# Designing a minibinder against ribonuclease VapC

A helical glutamine, flanked by acidic side chains and close to an aromatic patch, marks the site on bacterial ribonuclease VapC where a 93-residue minibinder is modelled to sit. All structures and binding effects here are computed estimates that only experiments could confirm.

Target sequence: MSYFDSAYIAKFYVDEPDSEAVRRLAERLARVHCCALGRIEVAGVFHRKWREGAFSEREFHEVLAQFTDDCTAGLWTWLSVTDRLIANAAESLRTLSKRITIRSSDALHLACAREHGLRRVYTNDRRMLRAAPAFGIEAMGI

Starting binder: MIRLEELKGLNREELRRRARNILSFMYYRVVGYNKELRSEGMEILRVHIKELSEVFENYDDHDEIVEEVIKVIKRFAKSLKEFLEEFRRRKRR

Here is the predicted structure of the unmutated complex.
Amino acid sequence: MSYFDSAYIAKFYVDEPDSEAVRRLAERLARVHCCALGRIEVAGVFHRKWREGAFSEREFHEVLAQFTDDCTAGLWTWLSVTDRLIANAAESLRTLSKRITIRSSDALHLACAREHGLRRVYTNDRRMLRAAPAFGIEAMGI
Amino acid sequence: MIRLEELKGLNREELRRRARNILSFMYYRVVGYNKELRSEGMEILRVHIKELSEVFENYDDHDEIVEEVIKVIKRFAKSLKEFLEEFRRRKRR
């Protein structure tokens, strides 16, 4: 059982250098988990690609519709954002070394993985990679 | 690699979810990443999702459902292969 950050889920839907490796990884895993916040984050990636000209309007709507269908079909397992999760993520920041830089959304993802016993998180984000041990998480990229 | 033998051990709900996901994985790995292939490939995917749904509507026996699901997956794989071969022929013209 494994956790993807939202950037990894987004790579599944696009044609970028490591996208094929991400697709093969997702296929090998029994279940891929992500915090429900990641659903908005993935849609945001597609919207930004449209704004920046990487997607035409048709491509944006097609990819977003495909992602929505996959969510409904259970391709991704979305983990709820609860008041308790938010409080636990904030507590983790309170005790985190001042030398470790992390965004609040990254802390939420790591706390979410921890709460569900998902010890492995796939990400290329250097801040998440550095912060993950403080959450008891083994973070890795392809 | 998806091993179709694993489907035999799944209950009905798990089989439905897994089979649908297998079609999606095949689509995204083969065609869904490519702008030129995506639209036509999506139509092929939709047809086979419908065939898959019809298996669960038209059969009650678990062993029969598993056999029919595997047939849908194999037909989809063949359809994607034929689509790619036809696309490559178009590009060479």
């Amino acid at each position: 059982m494994s956790y993807f950050d939202s950037a990894y889920i987004a790579k599944f839907y696009v044609d970028e250098p490591d996208s094929e490796a991400v697709r093969r990884l997702a296929e090998r895993l029994a279940r891929v988990h992500c915090c429900a916040l990641g659903r908005i984050e993935v849609a945001g990636v597609f919207h930004r690609k449209w704004r920046e000209g990487a997607f035409s309007e048709r491509e944006f709507h097609e990819v977003l519709a495909q992602f929505t269908d996959d969510c409904t079909a259970g391709l991704w397992t979305w983990l709820s954002v609860t008041d308790r999760l938010i409080a636990n993520a904030a507590e983790s920041l309170r005790t985190l070394s001042k030398r470790i830089t992390i965004r609040s959304s990254d802390a939420l993802h790591l706390a979410c993985a921890r709460e569900h016993g998902l010890r492995r998180v796939y990400t290329n984000d250097r801040r998440m990679l550095r912060a993950a041990p403080a959450f008891g998480i083994e973070a890795m990229g392809i | 690699m998806i091993r179709l033998e694993e489907l035999k051990g799944l209950n009905r709900e798990e089989l439905r979810r897994r089979a649908r996901n297998i079609l999606s994985f095949m689509y995204y790995r083969v065609v869904g990443y490519n702008k030129e292939l995506r639209s036509e490939g999506m139509e092929i995917l939709r047809v086979h999702i419908k065939e898959l749904s019809e298996v669960f509507e038209n059969y009650d026996d678990h062993d029969e459902i598993v056999e029919e699901v595997i047939k849908v997956i194999k037909r989809f794989a063949k359809s994607l292969k034929e689509f790619l071969e036809e696309f490559r022929r178009r590009k060479r013209r």

Each round alters the reference, meaning the best design so far. Residues belong to the binder unless labelled as the target's.

Round 1. The variant with p.Arg17Glu, p.Arg20Phe, p.Phe25Met and p.Tyr28Asp is predicted to be far less able to bind. In the reference, these helix 2 positions touch target Arg31, Ala73 and the patch around Phe12, and Tyr28 hydrogen-bonds to target Asp70. The variant has no reliable placement, and blame cannot be divided among its substitutions.

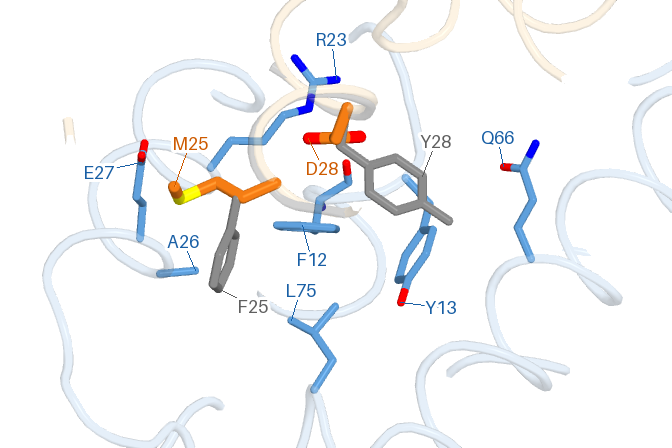
Substitutions p.Tyr28Asp and p.Phe25Met are overlaid on the reference pose, with old side chains gray, new ones orange, and target residues including Phe12 and Gln66 blue. Only one of the repeated predictions is pictured each time, with dashes for its possible hydrogen bonds; some don't hold up in repeat predictions, and the text doesn't count them.

Round 2. With p.Met1Glu, p.Arg17Ala, p.Arg18Lys and p.Tyr28Phe in place, the binder is expected to fall far below the reference. Met1 and Arg18 have little or no target contact. Phenylalanine lacks the hydroxyl that Tyr28 offers target Asp70, and alanine shortens the side chain facing target Arg31. Either loss could matter, but the new contacts are uncertain.

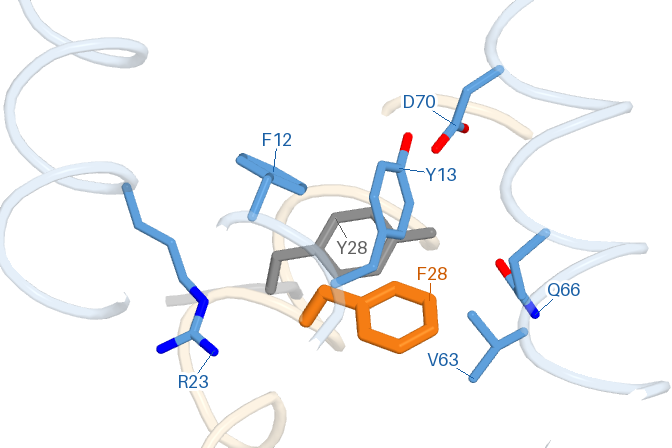
Substitution p.Tyr28Phe is shown with target Phe12, Tyr13, Gln66 and Asp70.

Round 3. The predicted interaction between the target and the p.Asn21Phe variant suffers. Asn21, on helix 2, rests against target Leu75. A ring might seem to suit that hydrophobic neighbour, but no dependable pose emerges, perhaps because space is limited.

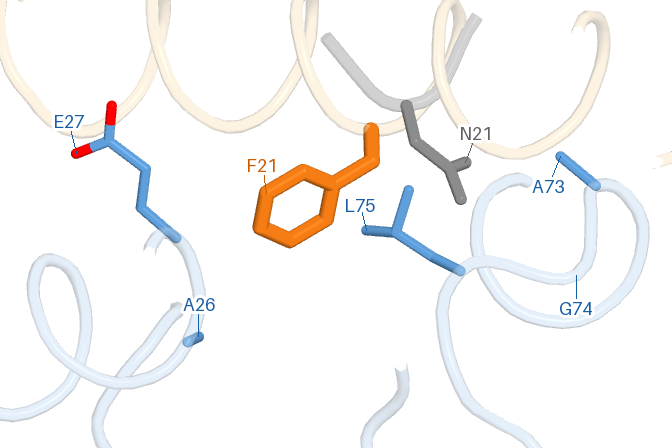
Substitution p.Asn21Phe appears beside target Ala26, Gly74 and Leu75.

Round 4. For p.Arg17Asp, the direction of predicted binding is sharply downward. Arg17 lies against target Arg31 despite their shared positive charge, so an acid looks attractive. The variant cannot be placed with confidence, suggesting that the long side chain's packing may matter more than the repulsion.

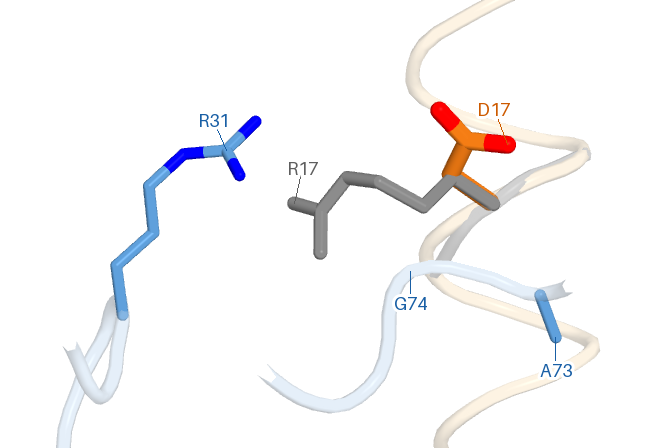
Substitution p.Arg17Asp is overlaid on the reference pose near target Arg31.

Round 5. Combining p.Arg17Gly, p.Asn21Ala, p.Tyr28His and p.Lys35Ser is predicted to leave the binder less able to bind. The side chains meeting target Arg31, Leu75 and Phe12 shrink, and serine cannot reproduce the salt bridge from Lys35, on helix 3, to target Glu59. With the pose uncertain, no single cause stands out.

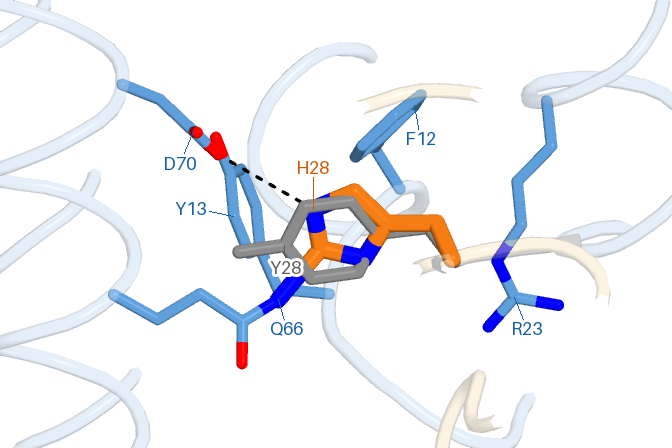
Substitution p.Tyr28His is drawn with target Phe12, Tyr13 and Asp70.

Round 6. With p.Asn21Phe, p.Phe25Tyr, p.Arg29Tyr and p.Arg38Lys, the modelled binder underperforms the reference. Phe25 normally nestles among target Phe12, Ala26, Glu27 and Leu75, where an added hydroxyl may fit poorly. Arg29 pairs with target Glu27, while Arg38 only grazes the surface. The replacements' contacts remain unresolved.

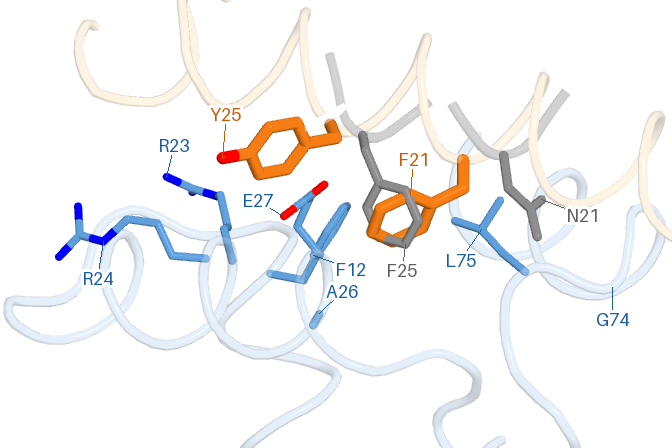
Substitutions p.Phe25Tyr and p.Asn21Phe are shown with target Phe12, Ala26 and Leu75.

Round 7. The computed interaction of the p.Arg29Tyr variant suffers greatly. Arg29, on helix 2, sits near the like-charged target Arg24 but forms a salt bridge with target Glu27. Neutral tyrosine gives no trustworthy pose, so the bridge probably outweighs the repulsion.

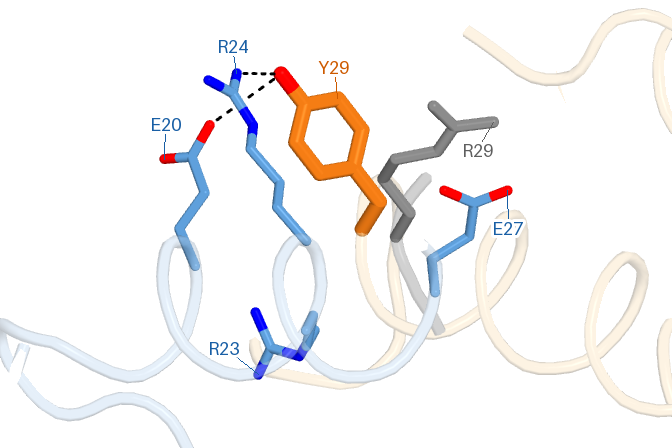
Substitution p.Arg29Tyr appears with target Arg24 and Glu27.

Round 8. For p.Ser24Asn, p.Arg29Trp, p.Lys35Asp and p.Arg38Asn together, predicted binding moves steeply downward. Ser24 and Arg38 make only glancing contact, but Arg29 and Lys35 pair with target Glu27 and Glu59. Removing positive charge and adding an acid plausibly hurts, although the new arrangement is unclear.

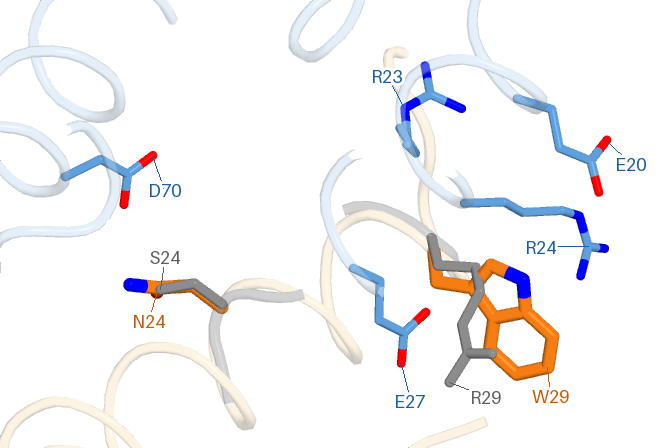
Substitutions p.Arg29Trp and p.Ser24Asn are overlaid on the reference pose with target Glu27 and Asp70.

Round 9. The variant carrying p.Arg17Glu, p.Arg20Thr, p.Tyr28Phe and p.Tyr33Gly is expected to be much less able to bind. Besides altering helix 2, it strips away the loop side chain resting on target Asp15 and Arg23. It yields no convincing pose to explain the loss, and the starting design remains the reference.

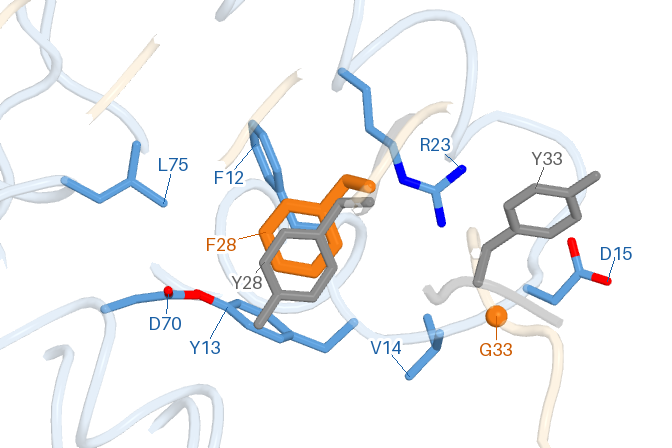
Substitutions p.Tyr28Phe and p.Tyr33Gly are drawn with target Phe12, Asp15, Arg23 and Asp70.

Round 10. With p.Met42Arg in place, the binder is predicted to outbind the reference. Met42, on helix 3, touches target Gln66. Arginine keeps that contact, reaches target Ala65 and forms a salt bridge with target Asp69, the likely source of the gain. Elsewhere, Arg17 and Tyr33 gain hydrogen bonds to the target backbone, while Asn21 and Tyr28 lose some packing. The substitution is carried forward.

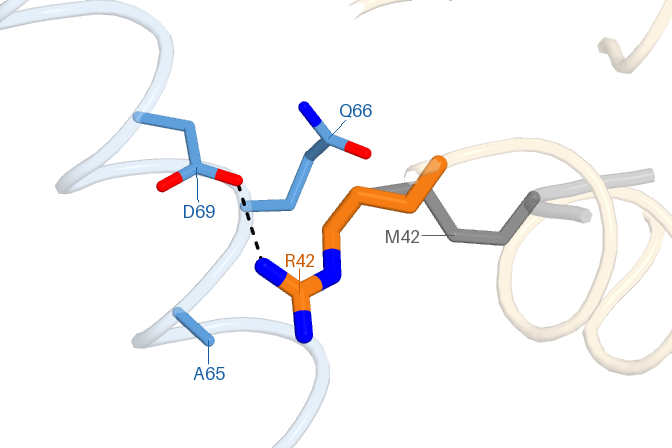
Substitution p.Met42Arg is shown with target Ala65, Gln66 and Asp69.

Round 11. With p.Arg20Glu, p.Arg29Glu, p.Lys35Ser and p.Arg46Glu, the modelled interaction suffers badly. In the reference, Arg20 hydrogen-bonds to the backbone of target Ala73, and the others form salt bridges with target Glu27, Glu59 and Asp69, respectively. Acids facing acids probably repel, and the variant finds no credible placement.

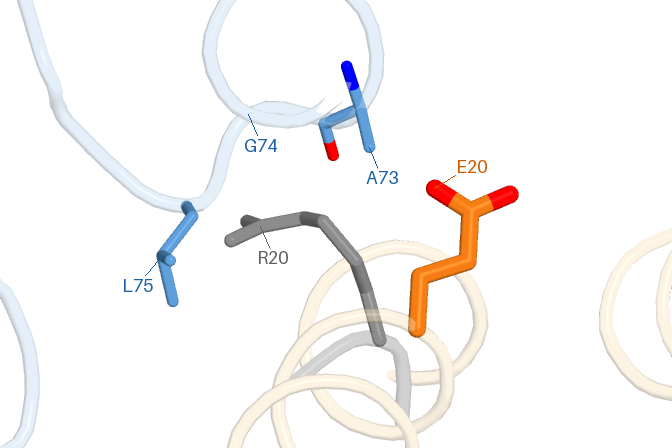
Substitution p.Arg20Glu appears beside target Ala73, Gly74 and Leu75.

Round 12. For p.Phe25Met, predicted binding heads sharply downward. Methionine is hydrophobic too, but its flexible chain may not fill the space between target Phe12, Ala26 and Leu75 as a flat ring does. Its own contacts cannot be established.

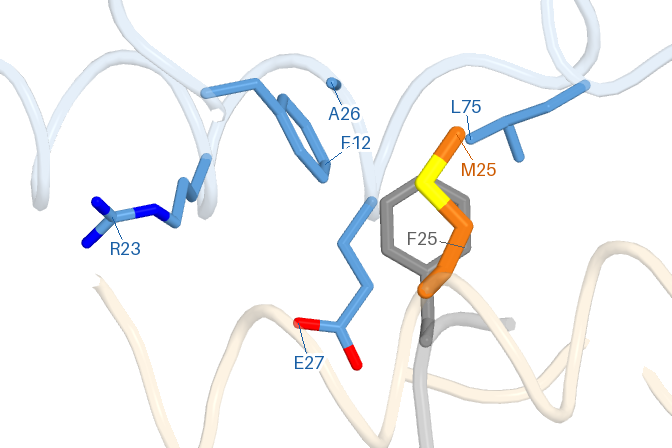
Substitution p.Phe25Met is drawn among target Phe12, Ala26, Glu27 and Leu75.

Round 13. The p.Ile2Val variant is predicted to be better able to bind. Neither side chain at this helix 1 position holds a steady contact with the target. Arg42 gains packing against target Asp69 and Arg17 loses its hydrogen bond to target Ala30, but the contacts do not explain the improvement. Val2 joins the reference.

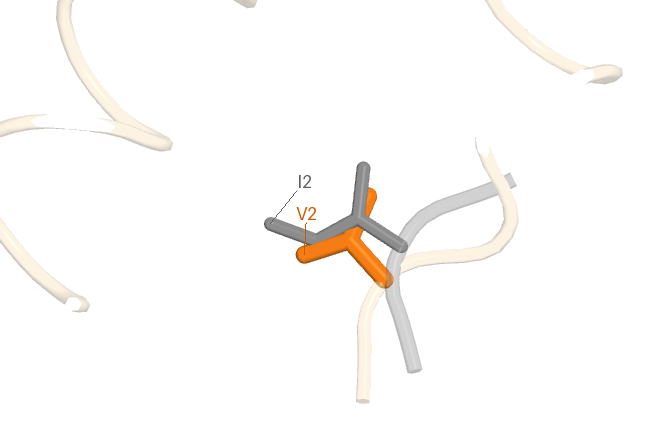
Substitution p.Ile2Val is shown with no target residue near enough to draw.

Round 14. With p.Arg20His, the binder is expected to trail the reference by a wide margin. Arg20 now lies along target Ala73 and Gly74 and hydrogen-bonds to their backbone. Histidine, shorter and mostly neutral, probably cannot do the same, and the variant's pose is uncertain.

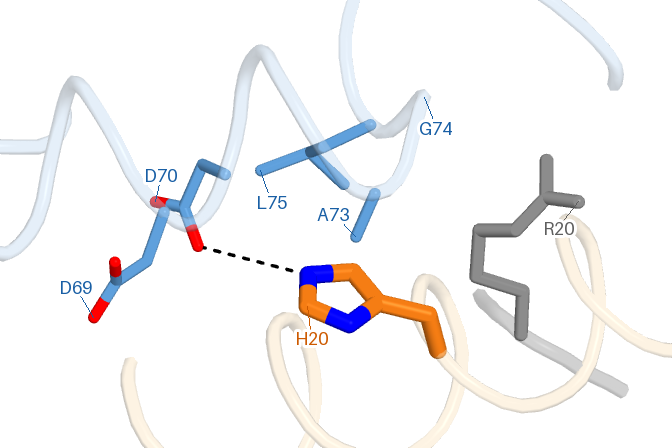
Substitution p.Arg20His appears with target Asp70, Ala73 and Gly74.

Round 15. The predicted interaction of the p.Ser39Val variant suffers heavily. Ser39, on helix 3, hydrogen-bonds to target Arg58 and Glu62, whereas valine merely leans on the latter. Arg20, Arg42 and Ile49 also lose packing, suggesting that the hydroxyl helps seat the binder.

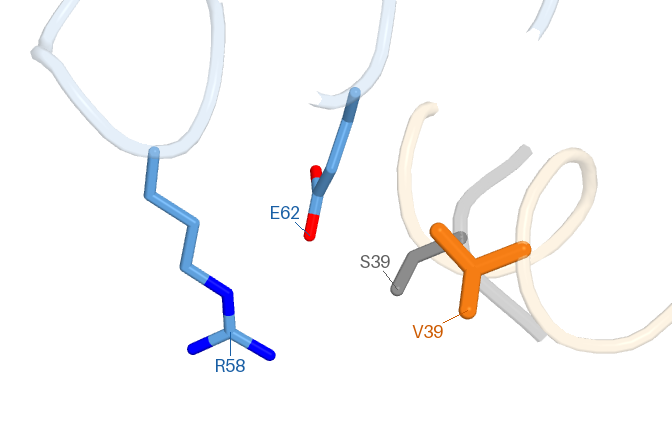
Substitution p.Ser39Val is shown with target Arg58 and Glu62.

Round 16. For p.Glu6Ala, p.Arg18Lys, p.Tyr33Ala and p.Arg46Lys together, the direction of predicted binding is upward. Positions 6 and 18 make no lasting target contact. Ala33 still touches target Val14 and Asp15 but gives up tyrosine's wider packing and hydrogen bonds to target Lys11 and Arg23. Lys46 forms a salt bridge with target Asp69, which Arg46 only rests against in the reference, and Lys35 gains contacts with target Ala54 and Phe55. Helix 3 may sit better, but no substitution can take sole credit. All four are kept.

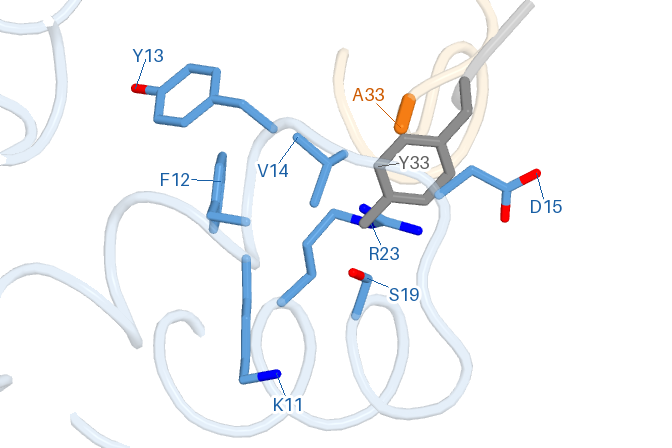
Substitution p.Tyr33Ala is drawn with target Lys11, Val14, Asp15 and Arg23.

Round 17. On the updated reference, p.Ser39Val is predicted to leave the binder far less able to bind. Valine again trades hydrogen bonds to target Arg58 and Glu62 for simple packing. Tyr28 gains a hydrogen bond to target Gln66, but Tyr27, Tyr28 and Lys35 lose packing. The repeated result supports a role for the hydroxyl, and Ser39 stays.

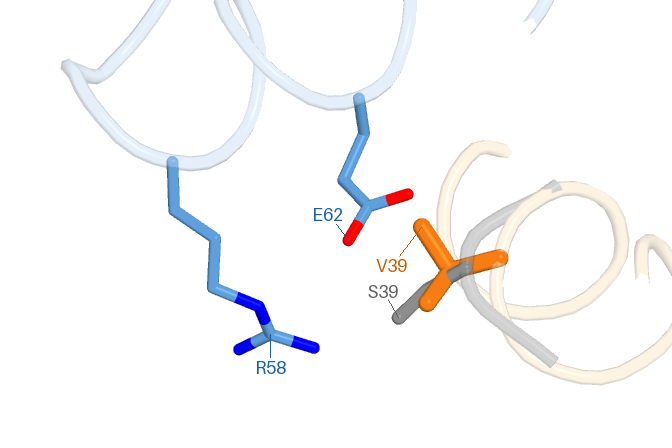
Substitution p.Ser39Val appears beside target Arg58 and Glu62.

The best design comes from round 16 and is predicted to bind far better than the start. It carries p.Ile2Val, p.Glu6Ala, p.Arg18Lys, p.Tyr33Ala, p.Met42Arg and p.Arg46Lys.

Final binder: MVRLEALKGLNREELRRKARNILSFMYYRVVGANKELRSEGREILKVHIKELSEVFENYDDHDEIVEEVIKVIKRFAKSLKEFLEEFRRRKRR

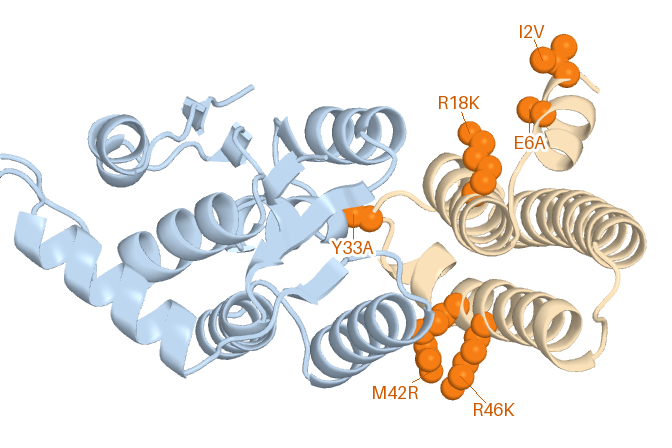
The final complex shows the target in pale blue and the binder in pale orange, with side chains that differ from the start as orange spheres.

Against this target, the predictions favor an interface carried by binder helices 2 and 3. On helix 2, they favor phenylalanine at 25 against target Phe12 and Leu75, and arginines at 17, 20 and 29 for target Arg31, the Ala73–Gly74 backbone and Glu27. Tyr27 and Tyr28 supply hydrogen bonds to target Gln66 and Asp70, though neither is tested alone. On helix 3, they favor serine at 39 for target Arg58 and Glu62, and positive side chains at 35, 42 and 46 for target Glu59 and Asp69, with the clearest evidence at 42. Loop position 33 can be small, at least alongside its accompanying substitutions. The changes to avoid are acids facing the target's acids, aspartate at 17, a bulky ring at 21, methionine at 25 and valine at 39.